Engineer: How does a small protein grip a surface where acidic side chains lie beside methionine, aromatic rings and exposed backbone? That is the problem posed by this PHP domain-containing protein from Oscillospiraceae.

The target sequence is MEREIDAYSYQCGVMDAFCEMVHAGVKRIALSHPCPTREERDSYLPVAEELCRKYGVRCFLENGGLVTDLFPRALNEGSYNLVFYRREEDIAAYRAIGEEKARLLAGGAYRGAARERLAVDFGRLLGYREDDIARLLAENGDREP

The starting design, a 79-residue minibinder, is MLTKEQKKELVGGHGILKTSLFAKTGDGKDKIDSEKHDKIFKRRKKELKRLINKFGAEEYSGVDFDDEDDLKDHFKRIT

Predicted complex (target, then binder):
Amino acid sequence: MEREIDAYSYQCGVMDAFCEMVHAGVKRIALSHPCPTREERDSYLPVAEELCRKYGVRCFLENGGLVTDLFPRALNEGSYNLVFYRREEDIAAYRAIGEEKARLLAGGAYRGAARERLAVDFGRLLGYREDDIARLLAENGDREP
Amino acid sequence: MLTKEQKKELVGGHGILKTSLFAKTGDGKDKIDSEKHDKIFKRRKKELKRLINKFGAEEYSGVDFDDEDDLKDHFKRIT
Repeated sequence: MEREIDAYSYQCGVMDAFCEMVHAGVKRIALSHPCPTREERDSYLPVAEELCRKYGVRCFLENGGLVTDLFPRALNEGSYNLVFYRREEDIAAYRAIGEEKARLLAGGAYRGAARERLAVDFGRLLGYREDDIARLLAENGDREP
Repeated sequence: MLTKEQKKELVGGHGILKTSLFAKTGDGKDKIDSEKHDKIFKRRKKELKRLINKFGAEEYSGVDFDDEDDLKDHFKRIT
């Protein structure tokens, strides 16, 4: 049986790598792991603030998770995570996806090409190649209605 | 014997390198400009090797850090 590792220290390392990638411009945004509670997400804030200073990046506290077809619904729905970014235009683009989804839902239009475009836009912000985005979409069997 | 602080630092380094490796090889969620990522990966590899040497972390004994498949296998075993 493989040895379990300290999940907190592991996730701090993952966040360090993500912040470096955002700093270097390799990713426009990076998301920390989804936490089931605000309290668990907030336990990472001291480290996240330190990393933001270290890499010259910013952190946005996501409550409730952005859900698109890119990832399984259960992974992010209702979760709490951190969104790392460097430029205001990067976080604005992230927030715009959520705003457009809300507009489409209110108009009964969150379907078809418009719905897929939001998932593709999210994947691009995260730094995925187009063929990887297509694969993630094809593999996702846990979608919103 | 590693102290709690040393274990935390080593496990953090493990998370960093695993994340960078999977992005470099295309096995993870992230696909990245390979040149910039290669530089990040090389620096992170050097840092983890430094921590292993400094703390004498035996769980990395025999791992070939220049063999990506060996590294991937190692990370899968201890995660």

Analyst: All structures and binding changes here are computed, not measured, and reflect how a prediction model judges each variant's interface.

Engineer: What is the expected effect of glutamate in place of Gly12, in the binder's first helix?

Analyst: It is expected to enhance binding greatly, and it is carried forward. The start has no reliable placement, whereas this variant docks with Glu12 grazing the target's Ser9, Cys12 and Gly13. Such light contact explains little; replacing flexible glycine may steady the helix.

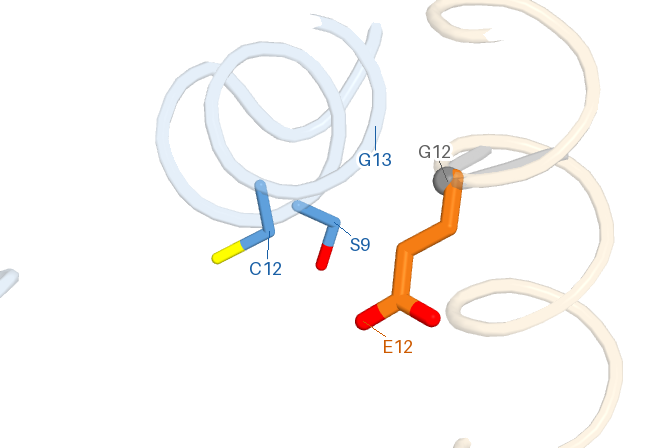
Glutamate (orange) in place of Gly12 (gray), with target Ser9, Cys12 and Gly13 (blue). In every panel, a dashed line is a polar contact in that particular model; the text counts only contacts that most of the models share.

Engineer: Briefly, lysine in place of Arg43, in the second helix?

Analyst: It severely impairs predicted binding. Arg43 forms a salt bridge with target Glu20, and with lysine the docking becomes uncertain. The charge is conserved, so arginine's reach and broad guanidinium group probably matter.

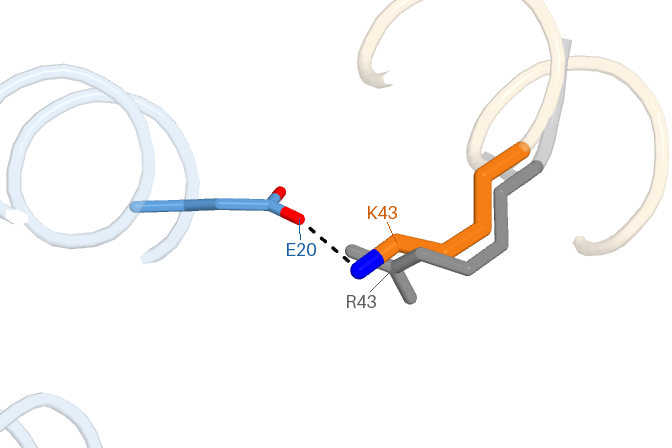
Lysine in place of Arg43, with target Glu20.

Engineer: Could binding benefit from lysine in place of Val11, histidine in place of Arg44, and aspartate in place of both Glu59 and His74?

Analyst: No, predicted binding falls sharply, leaving no dependable pose. Val11 rests against target Asp6, Ser9 and Tyr10, while Arg44 pairs with target Asp16 and Glu20 and hydrogen-bonds to Tyr55. The other two lack steady contacts, making them less likely culprits, but no change is isolated.

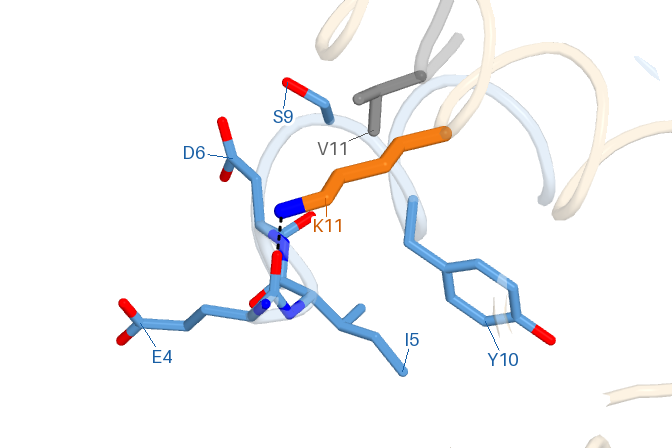
Lysine in place of Val11, with target Asp6, Ser9 and Tyr10.

Engineer: Which binds more tightly, the variant with tyrosine in place of Ile40 or the best design so far?

Analyst: The best design so far, by a wide predicted margin. Ile40, in the second helix, lies against target Glu20. With tyrosine the binder finds no clear position, perhaps because the ring crowds that spot.

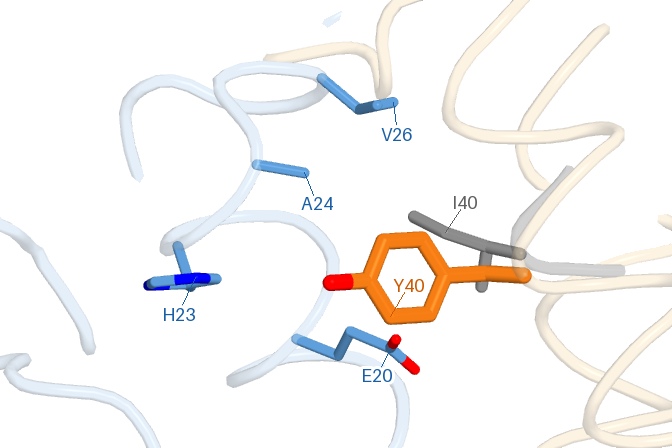
Tyrosine in place of Ile40, overlaid on the earlier pose, with target Glu20, His23, Ala24 and Val26.

Engineer: How does tyrosine in place of His37, in the same helix, change affinity?

Analyst: It is predicted to lower it greatly. His37 nestles against target Met21 and Val26; tyrosine only brushes Val26, and the binder shifts. The larger ring may not fit.

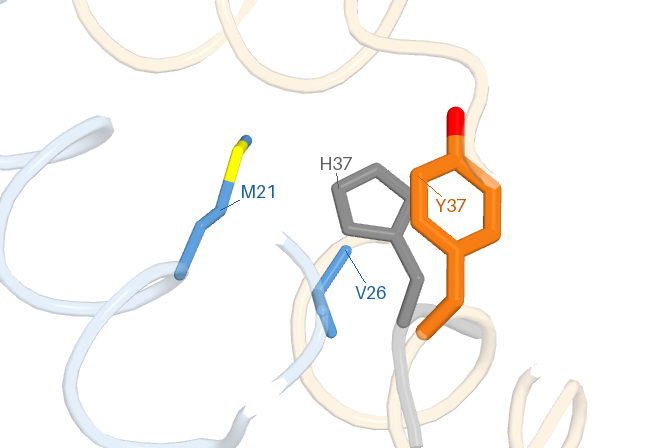
Tyrosine in place of His37, with target Met21 and Val26.

Engineer: What does arginine in place of Ile40 do to binding?

Analyst: It weakens modelled binding drastically, with no trustworthy docking. Although arginine could in principle pair with target Glu20, this result and tyrosine's suggest that isoleucine's compact shape matters more.

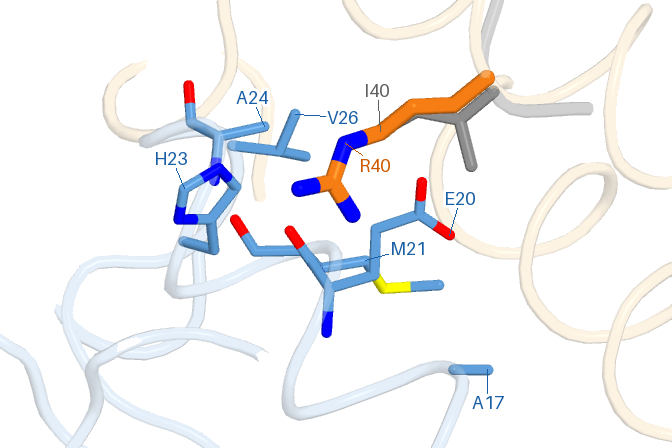
Arginine in place of Ile40, overlaid on the earlier pose, with target Glu20, Met21 and Ala24.

Engineer: What should we expect from lysine in place of Arg44?

Analyst: It is expected to diminish binding. Lysine keeps the salt bridge to target Glu20 but loses Asp16 and Tyr55, and the pose moves. Its single amino group apparently cannot span the partners that arginine does.

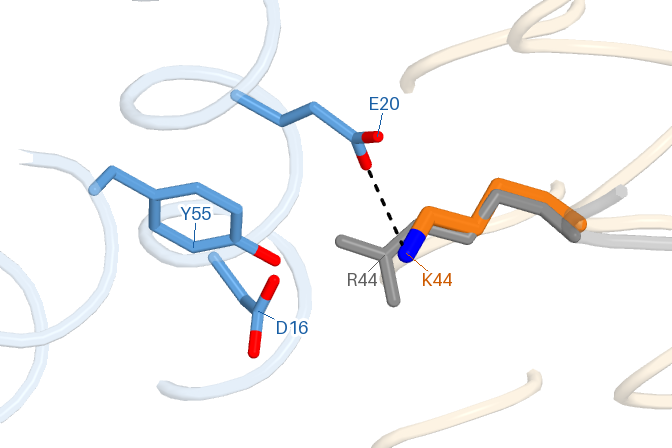
Lysine in place of Arg44, with target Asp16, Glu20 and Tyr55.

Engineer: In short, lysine in place of Glu59, in a binder loop?

Analyst: It badly impairs predicted binding. Glu59 has no lasting contact, while lysine reaches target Met1 in a shifted pose. Target Tyr10 loses binder His14 and gains Lys18 and Thr79. These exchanges don't explain so large a drop.

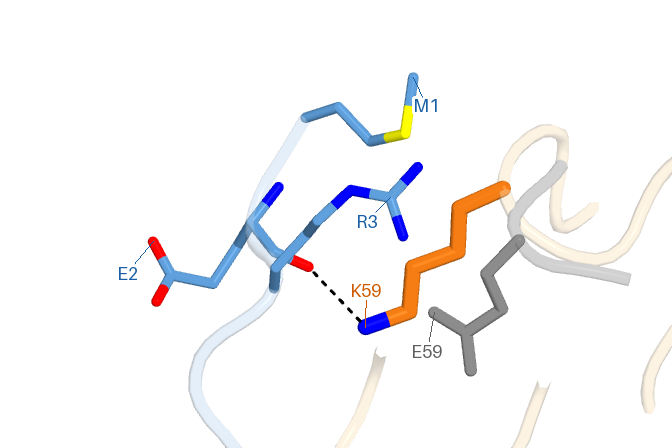
Lysine in place of Glu59, with target Met1, Glu2 and Arg3.

Engineer: Could aspartate in place of Val11, isoleucine in place of Asp30, leucine in place of His37 and valine in place of Ile78 boost binding?

Analyst: No, computed binding drops steeply and the placement becomes unreliable. Ile78 has no steady contact, and removing Asp30 might ease repulsion from target Asp131. Disturbing the packing of Val11 and His37 could outweigh any relief, though the effects can't be separated.

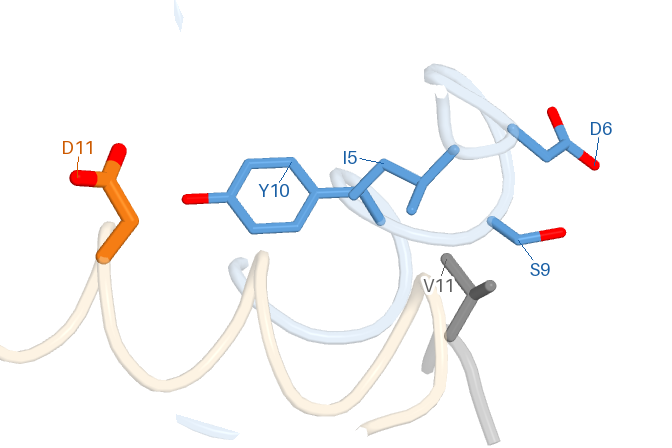
Aspartate in place of Val11, overlaid on the earlier pose, with target Ile5, Asp6, Ser9 and Tyr10.

Engineer: Compare leucine in place of Ser20, in the first helix, with the best design so far. Which binds more tightly?

Analyst: The leucine variant is predicted to, and it becomes the best design so far. Serine hardly reaches target Met21, whereas leucine packs against both Ala17 and Met21, plausibly covering a nonpolar patch. Binder Thr19 and Ala23 lose contacts, but loop residues 29 to 31 gain them with target Phe71, Tyr128 and Asp132.

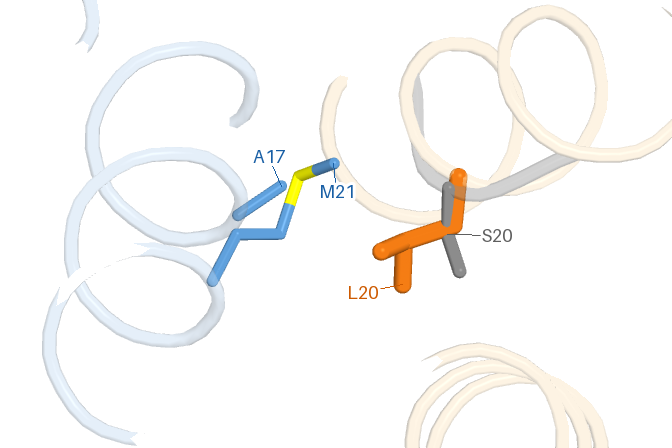
Leucine in place of Ser20, with target Ala17 and Met21.

Engineer: How does asparagine in place of Lys8, in that helix, change affinity?

Analyst: Predicted affinity is about unchanged, so Lys8 stays. Asparagine sits more snugly against target Asp6 and Ser9, but binder Val11 loses Asp6 and binder His14 loses target Tyr10, which may cancel the gain.

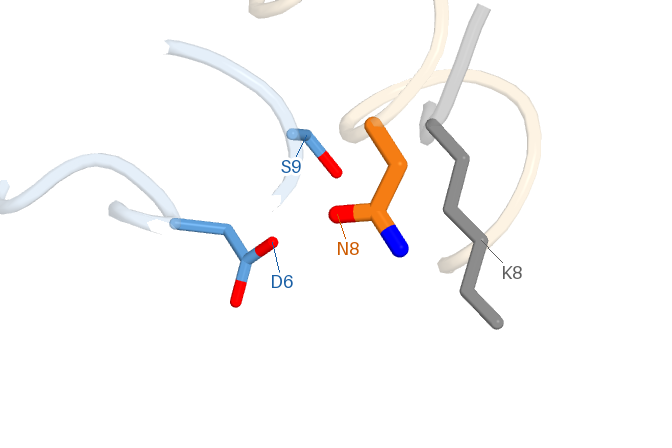
Asparagine in place of Lys8, with target Asp6 and Ser9.

Engineer: What does tryptophan in place of the loop's Asp33 do?

Analyst: Nothing notable; modelled binding holds steady, and Asp33 stays. Aspartate skims target Arg129, and tryptophan finds no steady partner. The binder shifts, giving up the loop's recently gained contacts while its Thr19 regains target Val14.

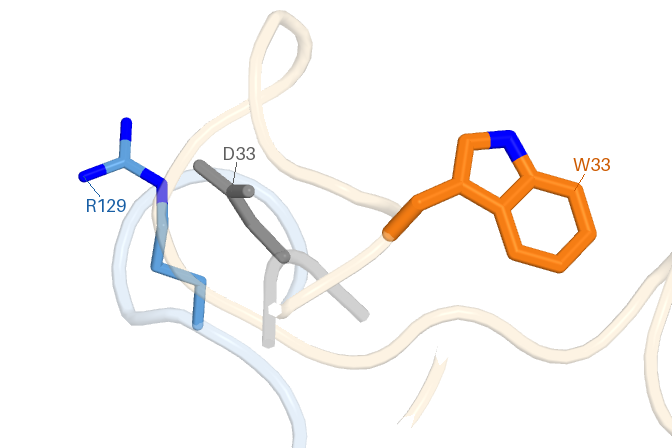
Tryptophan in place of Asp33, with target Arg129.

Engineer: What is the expected effect of leucine in place of both Glu12 and Ile16, asparagine in place of Asp33, and proline in place of Arg43?

Analyst: Binding is expected to diminish greatly, with no settled pose. Proline removes the Arg43 salt bridge and may distort the second helix, but Ile16's fit against target Gly13 and Asp16 is also at stake, so the cause is unresolved.

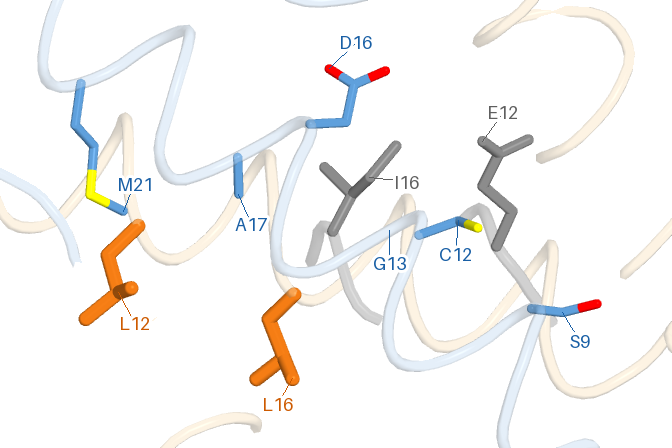
Leucine in place of Ile16 and Glu12, with target Ser9, Cys12, Gly13 and Asp16.

Engineer: Briefly, arginine in place of Lys29, in the loop?

Analyst: It improves predicted binding and is kept. Both residues lie against target Phe71 and Tyr128 and make a backbone hydrogen bond with Arg135, so the contacts don't explain the gain. Possibly the flat guanidinium suits the aromatic rings better.

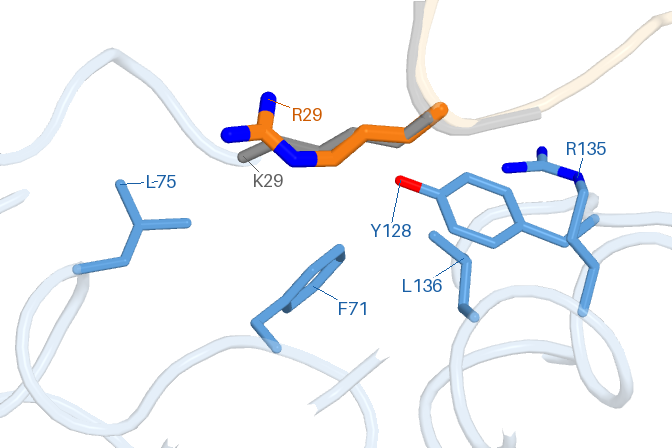
Arginine in place of Lys29, with target Phe71, Tyr128 and Arg135.

Engineer: Could aspartate in place of Thr79, at the binder's C-terminus, boost binding?

Analyst: No, predicted binding stays level, and Thr79 remains. Its hydrogen bond to target Glu2 disappears without replacement, suggesting that bond contributes little.

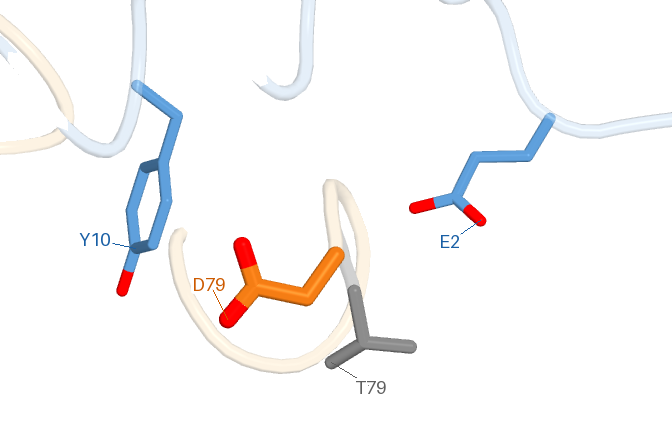
Aspartate in place of Thr79, with target Glu2 and Tyr10.

Engineer: Which holds tighter, the variant with leucine in place of Lys31 or the best design so far?

Analyst: The best design so far, by prediction. Leucine trades a backbone hydrogen bond with target Asp132 for packing against Val26. Meanwhile binder Arg29, Asp30 and Ile32 lose contacts with target Arg135, Tyr128 and Val26 respectively, so leucine seems to unsettle its loop.

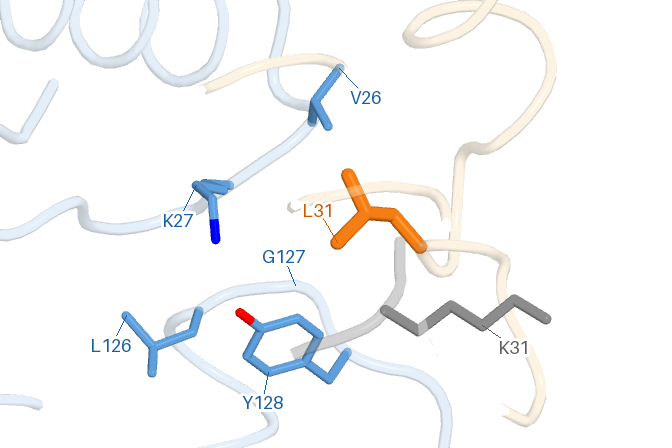
Leucine in place of Lys31, with the old binder overlaid on the new pose, near target Val26, Lys27 and Tyr128.

Engineer: How does valine in place of Arg44 change affinity?

Analyst: It is predicted to lower it sharply, and the binder no longer docks reliably. Arginine, despite lying near the like charge of target Lys54, bonds with target Asp16, Glu20 and Tyr55. Short, nonpolar valine can make none of those bonds, which probably accounts for the loss.

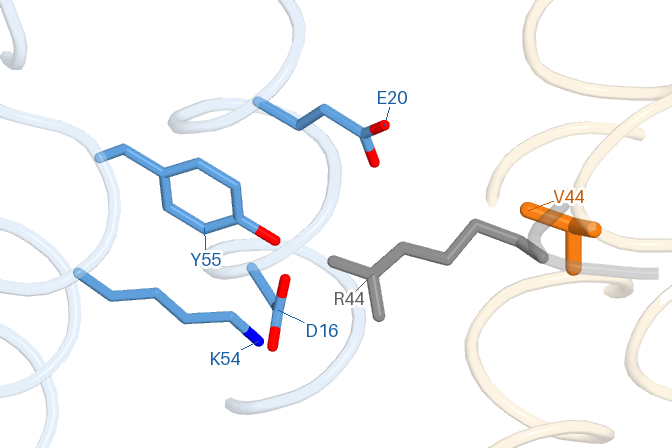
Valine in place of Arg44, with target Asp16, Glu20, Lys54 and Tyr55.

Engineer: What happens to binding with tyrosine in place of Gly15, leucine in place of Ala23, glutamine in place of Lys31 and methionine in place of Ile40?

Analyst: Modelled binding weakens greatly, and the placement is left in doubt. In the first helix, Gly15 grazes target Tyr10, Gly13 and Val14, and Ala23 grazes target Met21, so larger side chains may lack room. Lys31's backbone bond to target Asp132 and Ile40's fit against target Glu20 may also suffer, and no one change can be blamed.

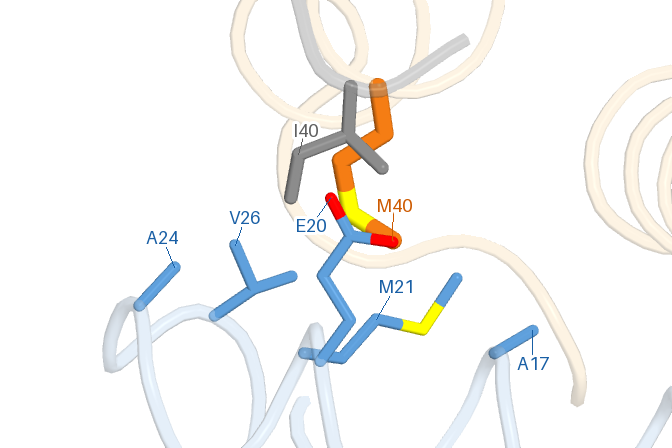
Methionine in place of Ile40, with target Ala17, Glu20, Met21 and Ala24.

Engineer: What is the expected effect of alanine in place of Val11, isoleucine in place of His14, glutamine in place of Asp30 and tyrosine in place of His74?

Analyst: Together they are expected to enhance binding, and all four are kept. In the first helix, Ala11 touches target Asp6 and Ser9, where valine touches Ile5, Ser9 and Tyr10; position 14 switches from target Tyr10 to Ile5. Gln30 replaces a salt bridge to target Lys27 with a hydrogen bond, adds another to Gly127's backbone and stays against Tyr128. Position 74 remains unengaged. The loop's bonding may help, but no single change can be credited.

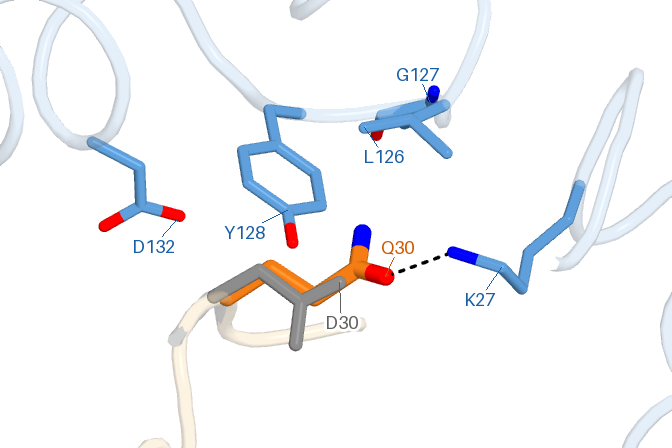
Glutamine in place of Asp30, with target Lys27, Gly127 and Tyr128.

Engineer: Which design is best overall?

Analyst: That one, with a confidently modelled interface and far better predicted binding than the start. It carries Ala11, Glu12, Ile14, Leu20, Arg29, Gln30 and Tyr74.

Its sequence is MLTKEQKKELAEGIGILKTLLFAKTGDGRQKIDSEKHDKIFKRRKKELKRLINKFGAEEYSGVDFDDEDDLKDYFKRIT

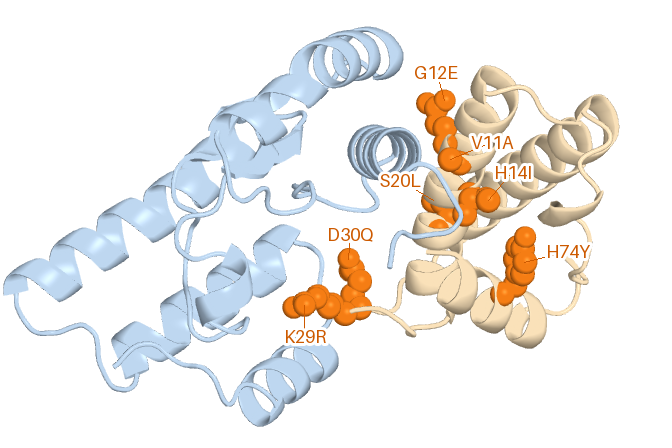
The final complex, with the target pale blue, the binder pale orange and side chains that differ from the start as orange spheres.

Engineer: So what does this target want from a binder?

Analyst: The predictions favor arginines at binder positions 43 and 44, both meeting target Glu20, with Arg44 also reaching Asp16 and Tyr55. Nearby they favor compact Ile40, His37 against target Met21, and nonpolar Leu20 over target Ala17 and Met21. They prefer glutamate to glycine at 12 and, in the loop, Arg29 against the target's aromatic rings, with Lys31 retained.

They argue against lysine at 43, 44 or 59, valine at 44, bulkier residues at 37 or 40, and leucine at 31. An added contact does not ensure a predicted gain when it comes at the cost of others.